Q: The target is group 2 hemoglobin glbO from Corynebacterium: MTTSQTLFDSVGGEDVFNRIVHGFYTRMRSDDLIGPMYPSDDWEGAEDRLRMFLVQYWGGPRSYSEQRGHPRLRMRHMPFSIGEAERDRWLEIMSASLADISDEELPRPQREAMWNHMVQVADMLINRFDAQ

The starting minibinder is: SEMERRFARRLTPEQLFEFFDPDNPGGEAEARAFIREFLEENGYPEEAVDELYSLAEFIYEVFYAPMR

Folding the sequences together gives this model.
């Protein structure tokens, strides 16, 4: 039973993810740099999608996969790349959201695993030398 | 890893939005085909397809999708 424990199970399930994602979006909506980049009429959809994805990514229910491809509002914004400033602000906001969660609810090993993975992927997005 | 870094450099925001667009049911197949082509061109093993798909999906959902 415990031999396949995931990060999701280790933090007691969905509640930690709900709070992380909500805190992230609350800050993002009011951010002067990345907030204007979001469609204001689909915040709830964006939040739900990210929450379901992270839950599934770290071993929770597969709700994200089950809803993938379900019709929703069409994209309203042109794509854009994330530069260094946006990456740094994104990580700052996520760090603040993670800090809202007590160490008792999100123990250090799980907290560090989530954070380190996000930093690692965010660093891969900065492609200045090759994007020319 | 070096493979992941090289792959991330090949992705564009337009590709991410196309591959993972909820209104594009063929997007997963397109993404996997793109990944297989990358793996072949660079001599990486075919079994890395799932790893790179997971990376692309994470990049999209975590960093780009909130901007949709």

A: All structures and binding outcomes here come from computed models of the complex, not from measurements.

Q: Does the binder mutation E61M disrupt association with the target?

A: No, predicted association is about the same, so the start remains the running best. In helix 4, methionine gives up glutamate's hydrogen bond to target Y64 but adds packing against target R49 and L50. The two changes may offset each other.

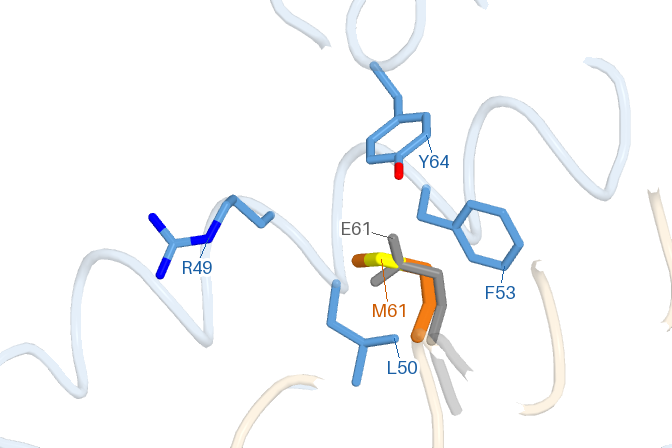
E61M beside target R49, L50, F53 and Y64, with the old side chain gray, the new one orange and target residues blue. Each close-up shows one of several predicted models, with close polar atoms joined by dashes; a bond that most other predictions lack is treated as absent in the text.

Q: How would you classify R9W+F58L+E61P+V62L for affinity?

A: Strongly affinity-reducing, by prediction. The model cannot place this binder reliably, so its new contacts are unknown. Proline may break helix 4, but the trial also removes the arginine paired with target D130 and replaces two residues lying against target F53.

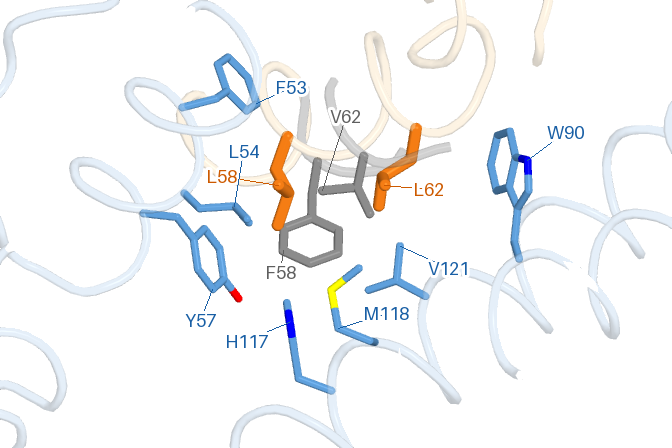
F58L and V62L near target F53, Y57, W90 and V121.

Q: Is E61D+M67L harmful or helpful to the complex?

A: Very harmful in the prediction, again with no dependable bound arrangement. Originally, binder E61 hydrogen-bonds to target Y64, and binder M67 meets target M37, Y38 and I82. Both helix 4 replacements keep the chemical class but shorten the reach, which may matter.

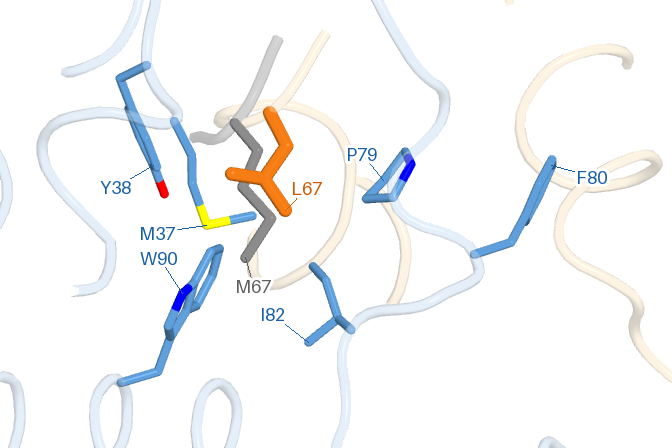
M67L near target M37, Y38, F80 and I82.

Q: Could E4F+I59M+E61M+A65E weaken the interaction?

A: Unlikely; it is predicted to strengthen it, and this becomes the running best. In helix 4, binder E65 forms a salt bridge with target R49 where alanine had no steady partner, and M59 adds target M124. Binder F4, in helix 1, meets target Q120 instead of M124. Charge pairing and wider packing plausibly help, though their shares cannot be separated.

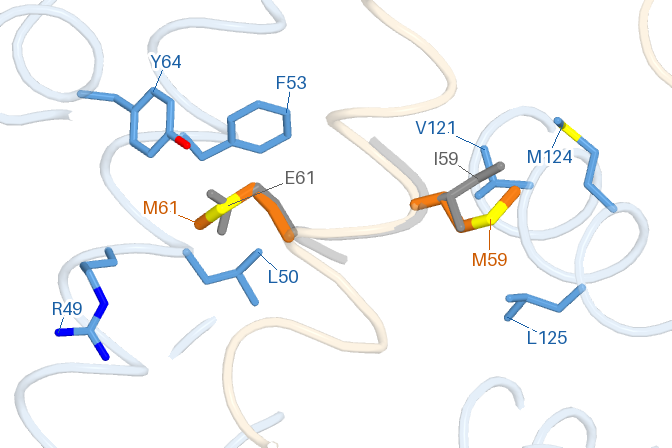
E61M and I59M with target R49, F53, Y64, M124 and L125.

Q: Does R9M+T12E+E14M+F58M disrupt association?

A: Yes, predicted association suffers. Methionine at binder position 58 keeps most of phenylalanine's neighbors but loses target W58. In helix 2, binder M14 picks up target P79 as P13 releases it, while positions 9 and 12 stay peripheral. No single cause stands out.

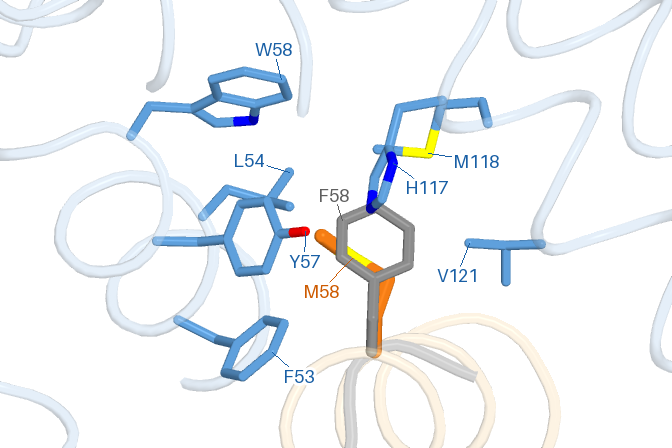
F58M among target F53, Y57, W58 and H117.

Q: Is F4L+M61W+V62Y+F63V affinity-enhancing, affinity-reducing or neutral?

A: Affinity-reducing, as modelled. Binder Y62 reaches into a hydrophobic target pocket formed by F24, L50, L54, W90, M94 and M118, where valine met only W90. However, shrinking binder F63 loses target W90 and A122. That loss, a buried tyrosine hydroxyl or the other mutations could outweigh the fuller pocket.

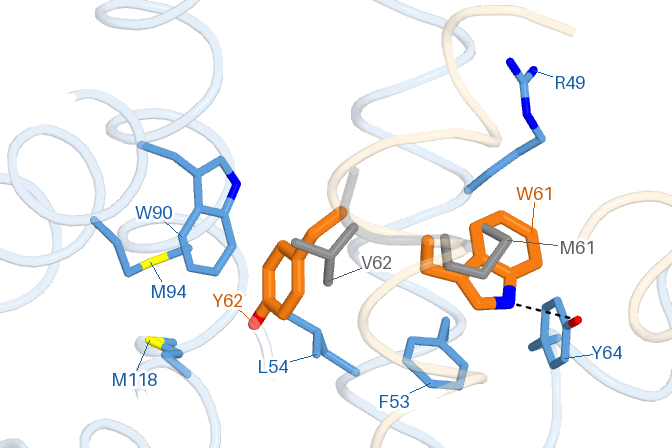
M61W and V62Y with target F53, Y64, W90 and M118.

Q: Does R6E+L11V+P22L+V62F harm or help the complex?

A: It is predicted to help, and becomes the running best. Binder F62 fills the same pocket as tyrosine did, without a hydroxyl and with F63 still beside it. Binder loop residue L22 trades target R72 for Y64 and Q67, while positions 6 and 11 have little or no contact. Pocket filling is the likeliest contributor, though it is not isolated here.

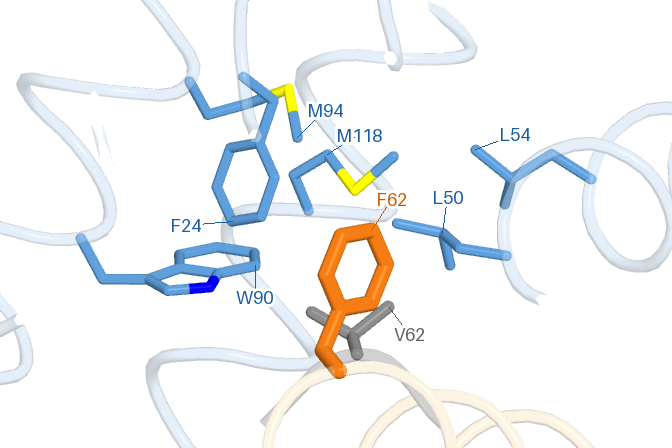
V62F among target F24, L50, L54, W90, M94 and M118.

Q: Could R5K+R9K+Y60M+E65D weaken the interaction?

A: Yes, weaker binding is expected. Binder K5 loses arginine's salt bridge to target D123 and its packing against target I126. The shorter binder D65 still pairs with target R49 but no longer lies along it. The whole binder also shifts, making blame hard to assign.

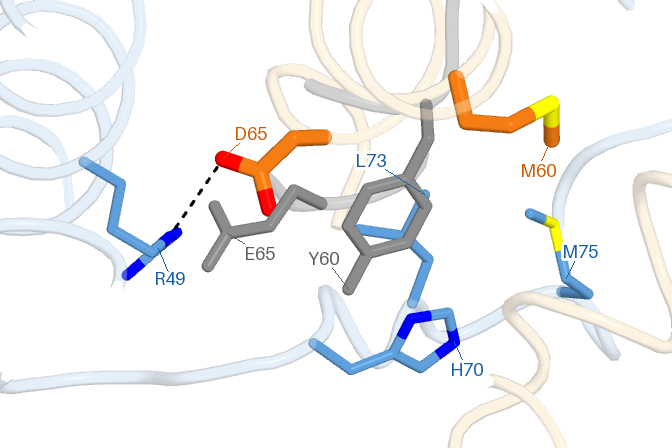
E65D and Y60M near target R49, H70, L73 and M75.

Q: Does M67I disrupt association?

A: Yes, severely in the prediction. At the end of helix 4, isoleucine keeps target Y38 and F80 but loses target M78. This lone mutation suggests that the site suits a long, flexible side chain better than one branched near the backbone.

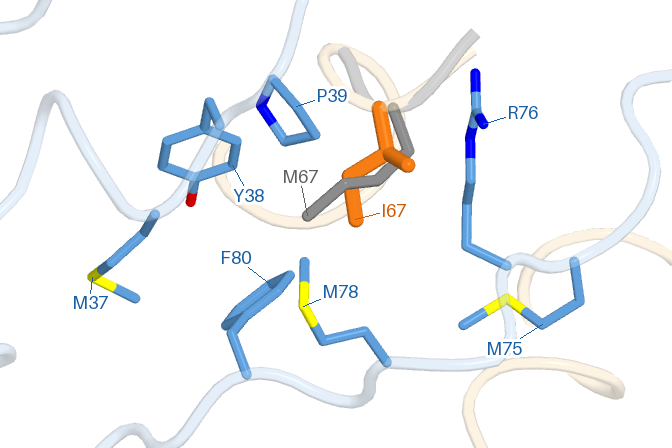
M67I beside target Y38, M78 and F80.

Q: How does S1D+P13E classify for affinity?

A: Strongly affinity-reducing, as computed. Binder P13 in helix 2 rests against target M78, which glutamate only grazes, and position 1 loses its faint contact with target D123. Binder R68 also ends up near target R72, so lost packing and repulsion may both contribute.

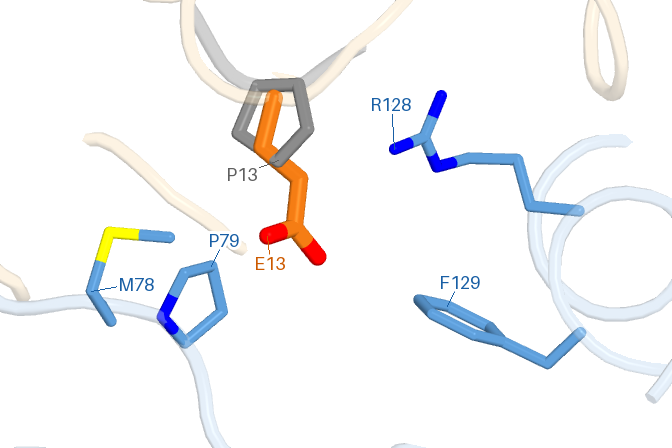
P13E near target M78, P79, R128 and F129.

Q: Is E57Q harmful or helpful?

A: Helpful, by prediction, and it joins the running best. This helix 4 position lies against target F53 either way, and the glutamate had already lost its hydrogen bond to target Y64. A neutral amide may be easier to bury beside an aromatic ring. Nearby, binder S54 gains packing with target Y57.

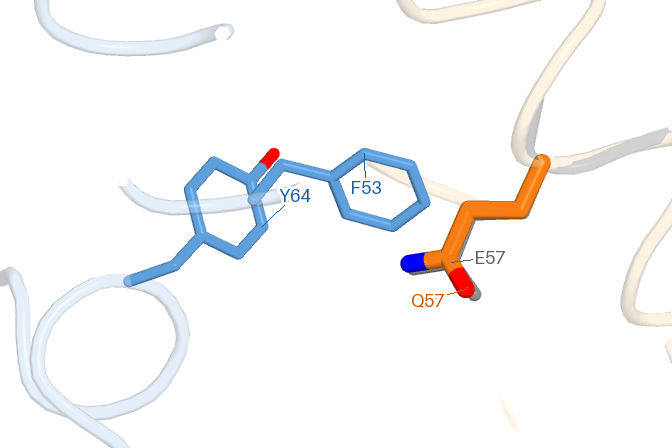
E57Q beside target F53 and Y64.

Q: Could F4T+D21E+F58Y weaken the interaction?

A: Yes, the predicted weakening is large. Binder T4 gives up most of phenylalanine's contact with target Q120 and M124, and binder Y58 loses target W58 and M118. Binder loop residue E21 gains target L73. Reduced helix 1 packing or an awkward fit for the longer tyrosine could be responsible.

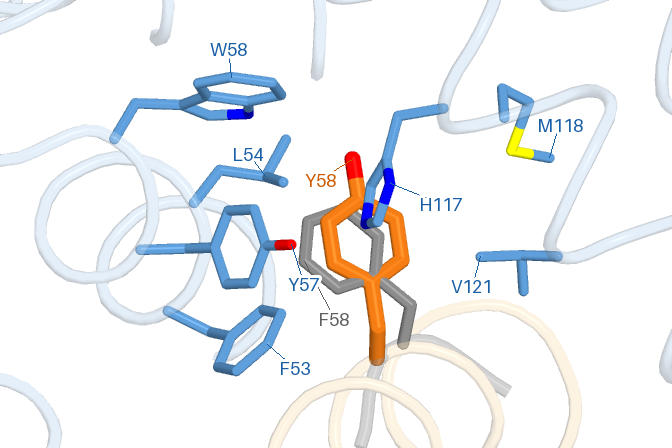
F58Y among target F53, W58, H117 and M118.

Q: Does D23L+L55R disrupt association?

A: Yes, modelled association is poorer. In helix 4, binder R55 hydrogen-bonds to target Q120 but abandons target H117, V121 and M124, suggesting that this patch prefers a nonpolar partner. Binder loop position 23 also loses its hydrogen bond to the backbone of target H70.

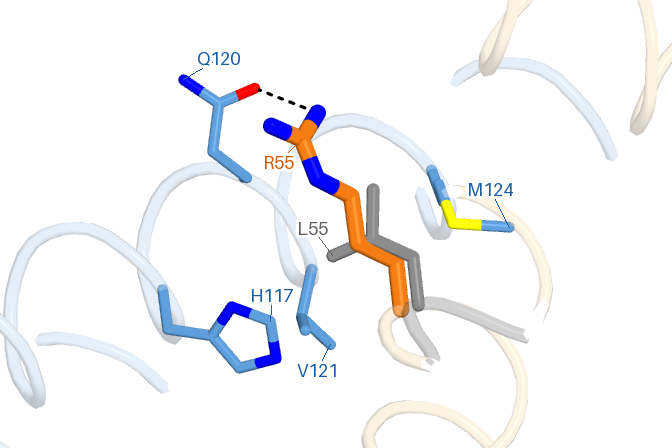
L55R beside target H117, Q120, V121 and M124.

Q: Where does E18R+E51R+F58T fall: affinity-enhancing, affinity-reducing or neutral?

A: Affinity-enhancing in the prediction, making it the running best. Binder T58 covers less surface than phenylalanine, but keeps target F53, H117 and V121 and adds a hydrogen bond to that histidine. Binder R18 has no steady contact, and R51 only brushes target Q120. A compact polar fit may help, as may the altered overall charge.

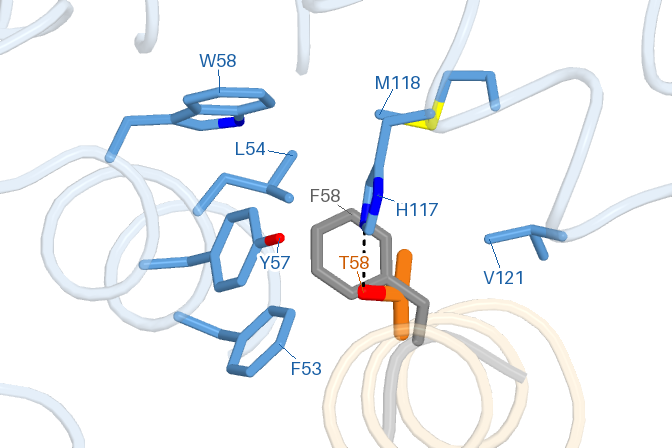
F58T among target F53, H117 and V121.

Q: Is F62M harmful or helpful?

A: Harmful, as modelled. Methionine stays in the pocket but loses target L54 and M94, along with the backbone hydrogen bond to target Y38. A broad, rigid ring seems to fill this space better than a flexible chain.

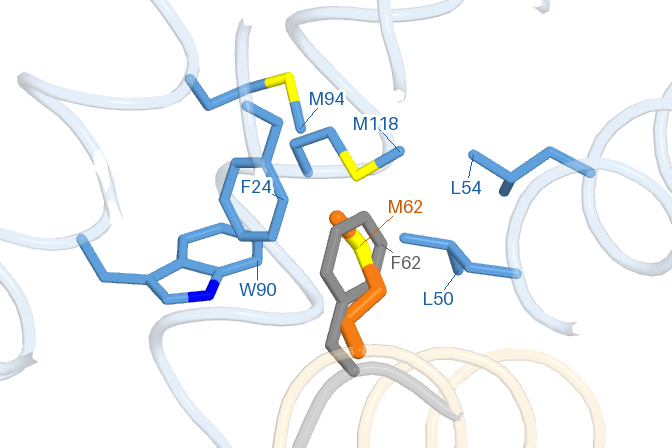
F62M among target F24, L54, W90 and M94.

Q: Could R5P+L55V weaken the interaction?

A: Unlikely; stronger binding is predicted, and both mutations enter the running best. In helix 1, binder P5 sits against target D123 and I126, giving up a salt bridge to D123 but escaping the like charge of target R87. Binder V55 exchanges target H117 for M124, which binder A56 now also reaches. Less repulsion and closer nonpolar packing are both plausible reasons.

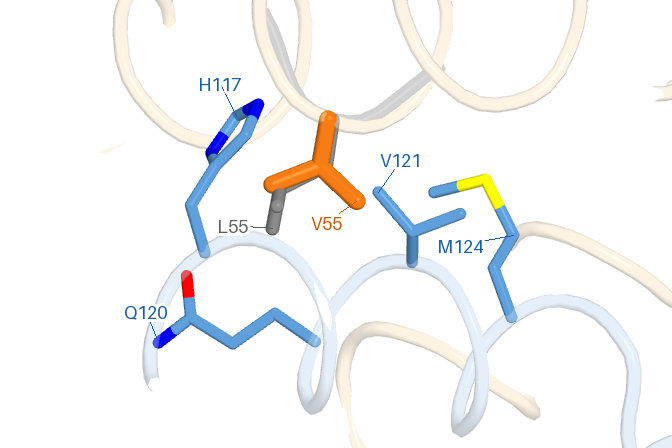
L55V beside target H117, Q120, V121 and M124.

Q: Does V11L+F62N disrupt association?

A: Yes, predicted association falls sharply. Binder N62 loses target F24, M94 and M118 and the backbone hydrogen bond to target Y38. Binder loop residue L11 merely skims target R128, so the likelier cause is a small polar amide in a large oily pocket.

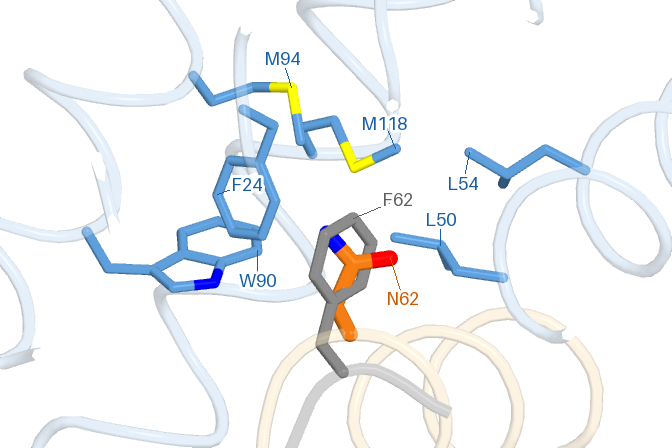
F62N among target F24, L50, W90 and M118.

Q: How would you classify T12W+T58H?

A: Affinity-reducing, by prediction. Yet binder H58 keeps the hydrogen bond to target H117 and adds target Y57, and binder W12 gains target R128 from its loop. Apart from binder M59 losing target V121, the contacts offer little explanation.

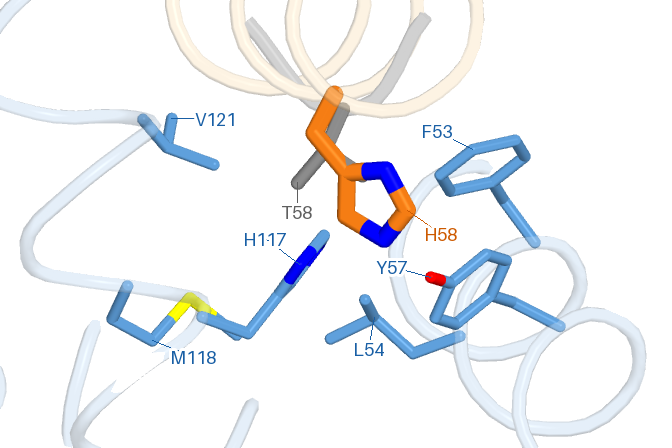
T58H near target F53, Y57, H117 and V121.

Q: Is M59V harmful or helpful?

A: Neither; it is predicted to be roughly neutral, so methionine stays. Valine loses target L125 but keeps target V121 and M124, which appears to be enough at this helix 4 position.

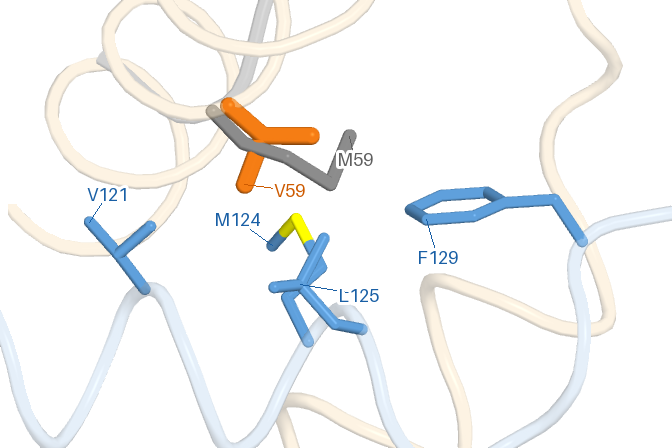
M59V beside target V121, M124, L125 and F129.

Q: Which design is best overall?

A: The one carrying E4F+R5P+R6E+L11V+E18R+P22L+E51R+L55V+E57Q+F58T+I59M+E61M+V62F+A65E. It is predicted to bind far better than the start, with a confidently modelled interface.

Its sequence is: SEMFPEFARRVTPEQLFRFFDLDNPGGEAEARAFIREFLEENGYPEEAVDRLYSVAQTMYMFFYEPMR

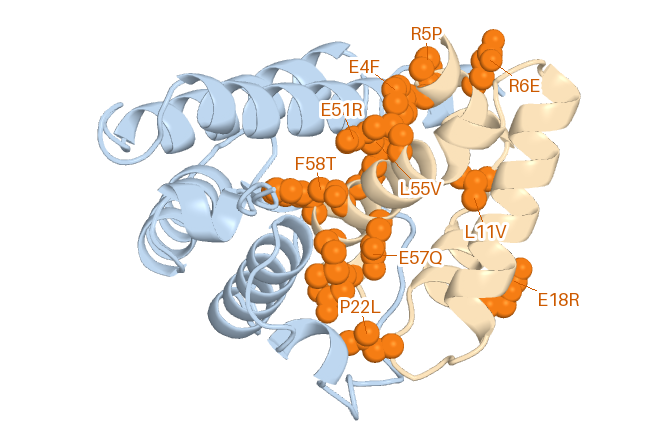
The final complex, with the target pale blue, the binder pale orange and side chains that differ from the start as orange spheres.

Q: What does this target want from a binder?

A: The predictions favor an interface carried by helix 4. Phenylalanine at binder position 62 fills the pocket around target F24, W90 and M118, supported by binder F63 against target I82, W90 and L125. A flexible methionine at 67 suits target Y38 and F80, and neutral glutamine at 57 suits target F53.

With less certainty, since these mutations come in groups, they favor compact threonine at binder position 58 bonding to target H117, glutamate at 65 pairing with target R49, and nonpolar residues at 4, 55 and 59 around target M124. Position 59 accepts methionine or valine, and 61 methionine or glutamate.

They disfavor methionine at binder position 62 and isoleucine at 67. Designs with a polar side chain at 62, a small one at 63, a charge at 13 or 55, or proline at 61 also fare worse in the models, though always alongside other mutations.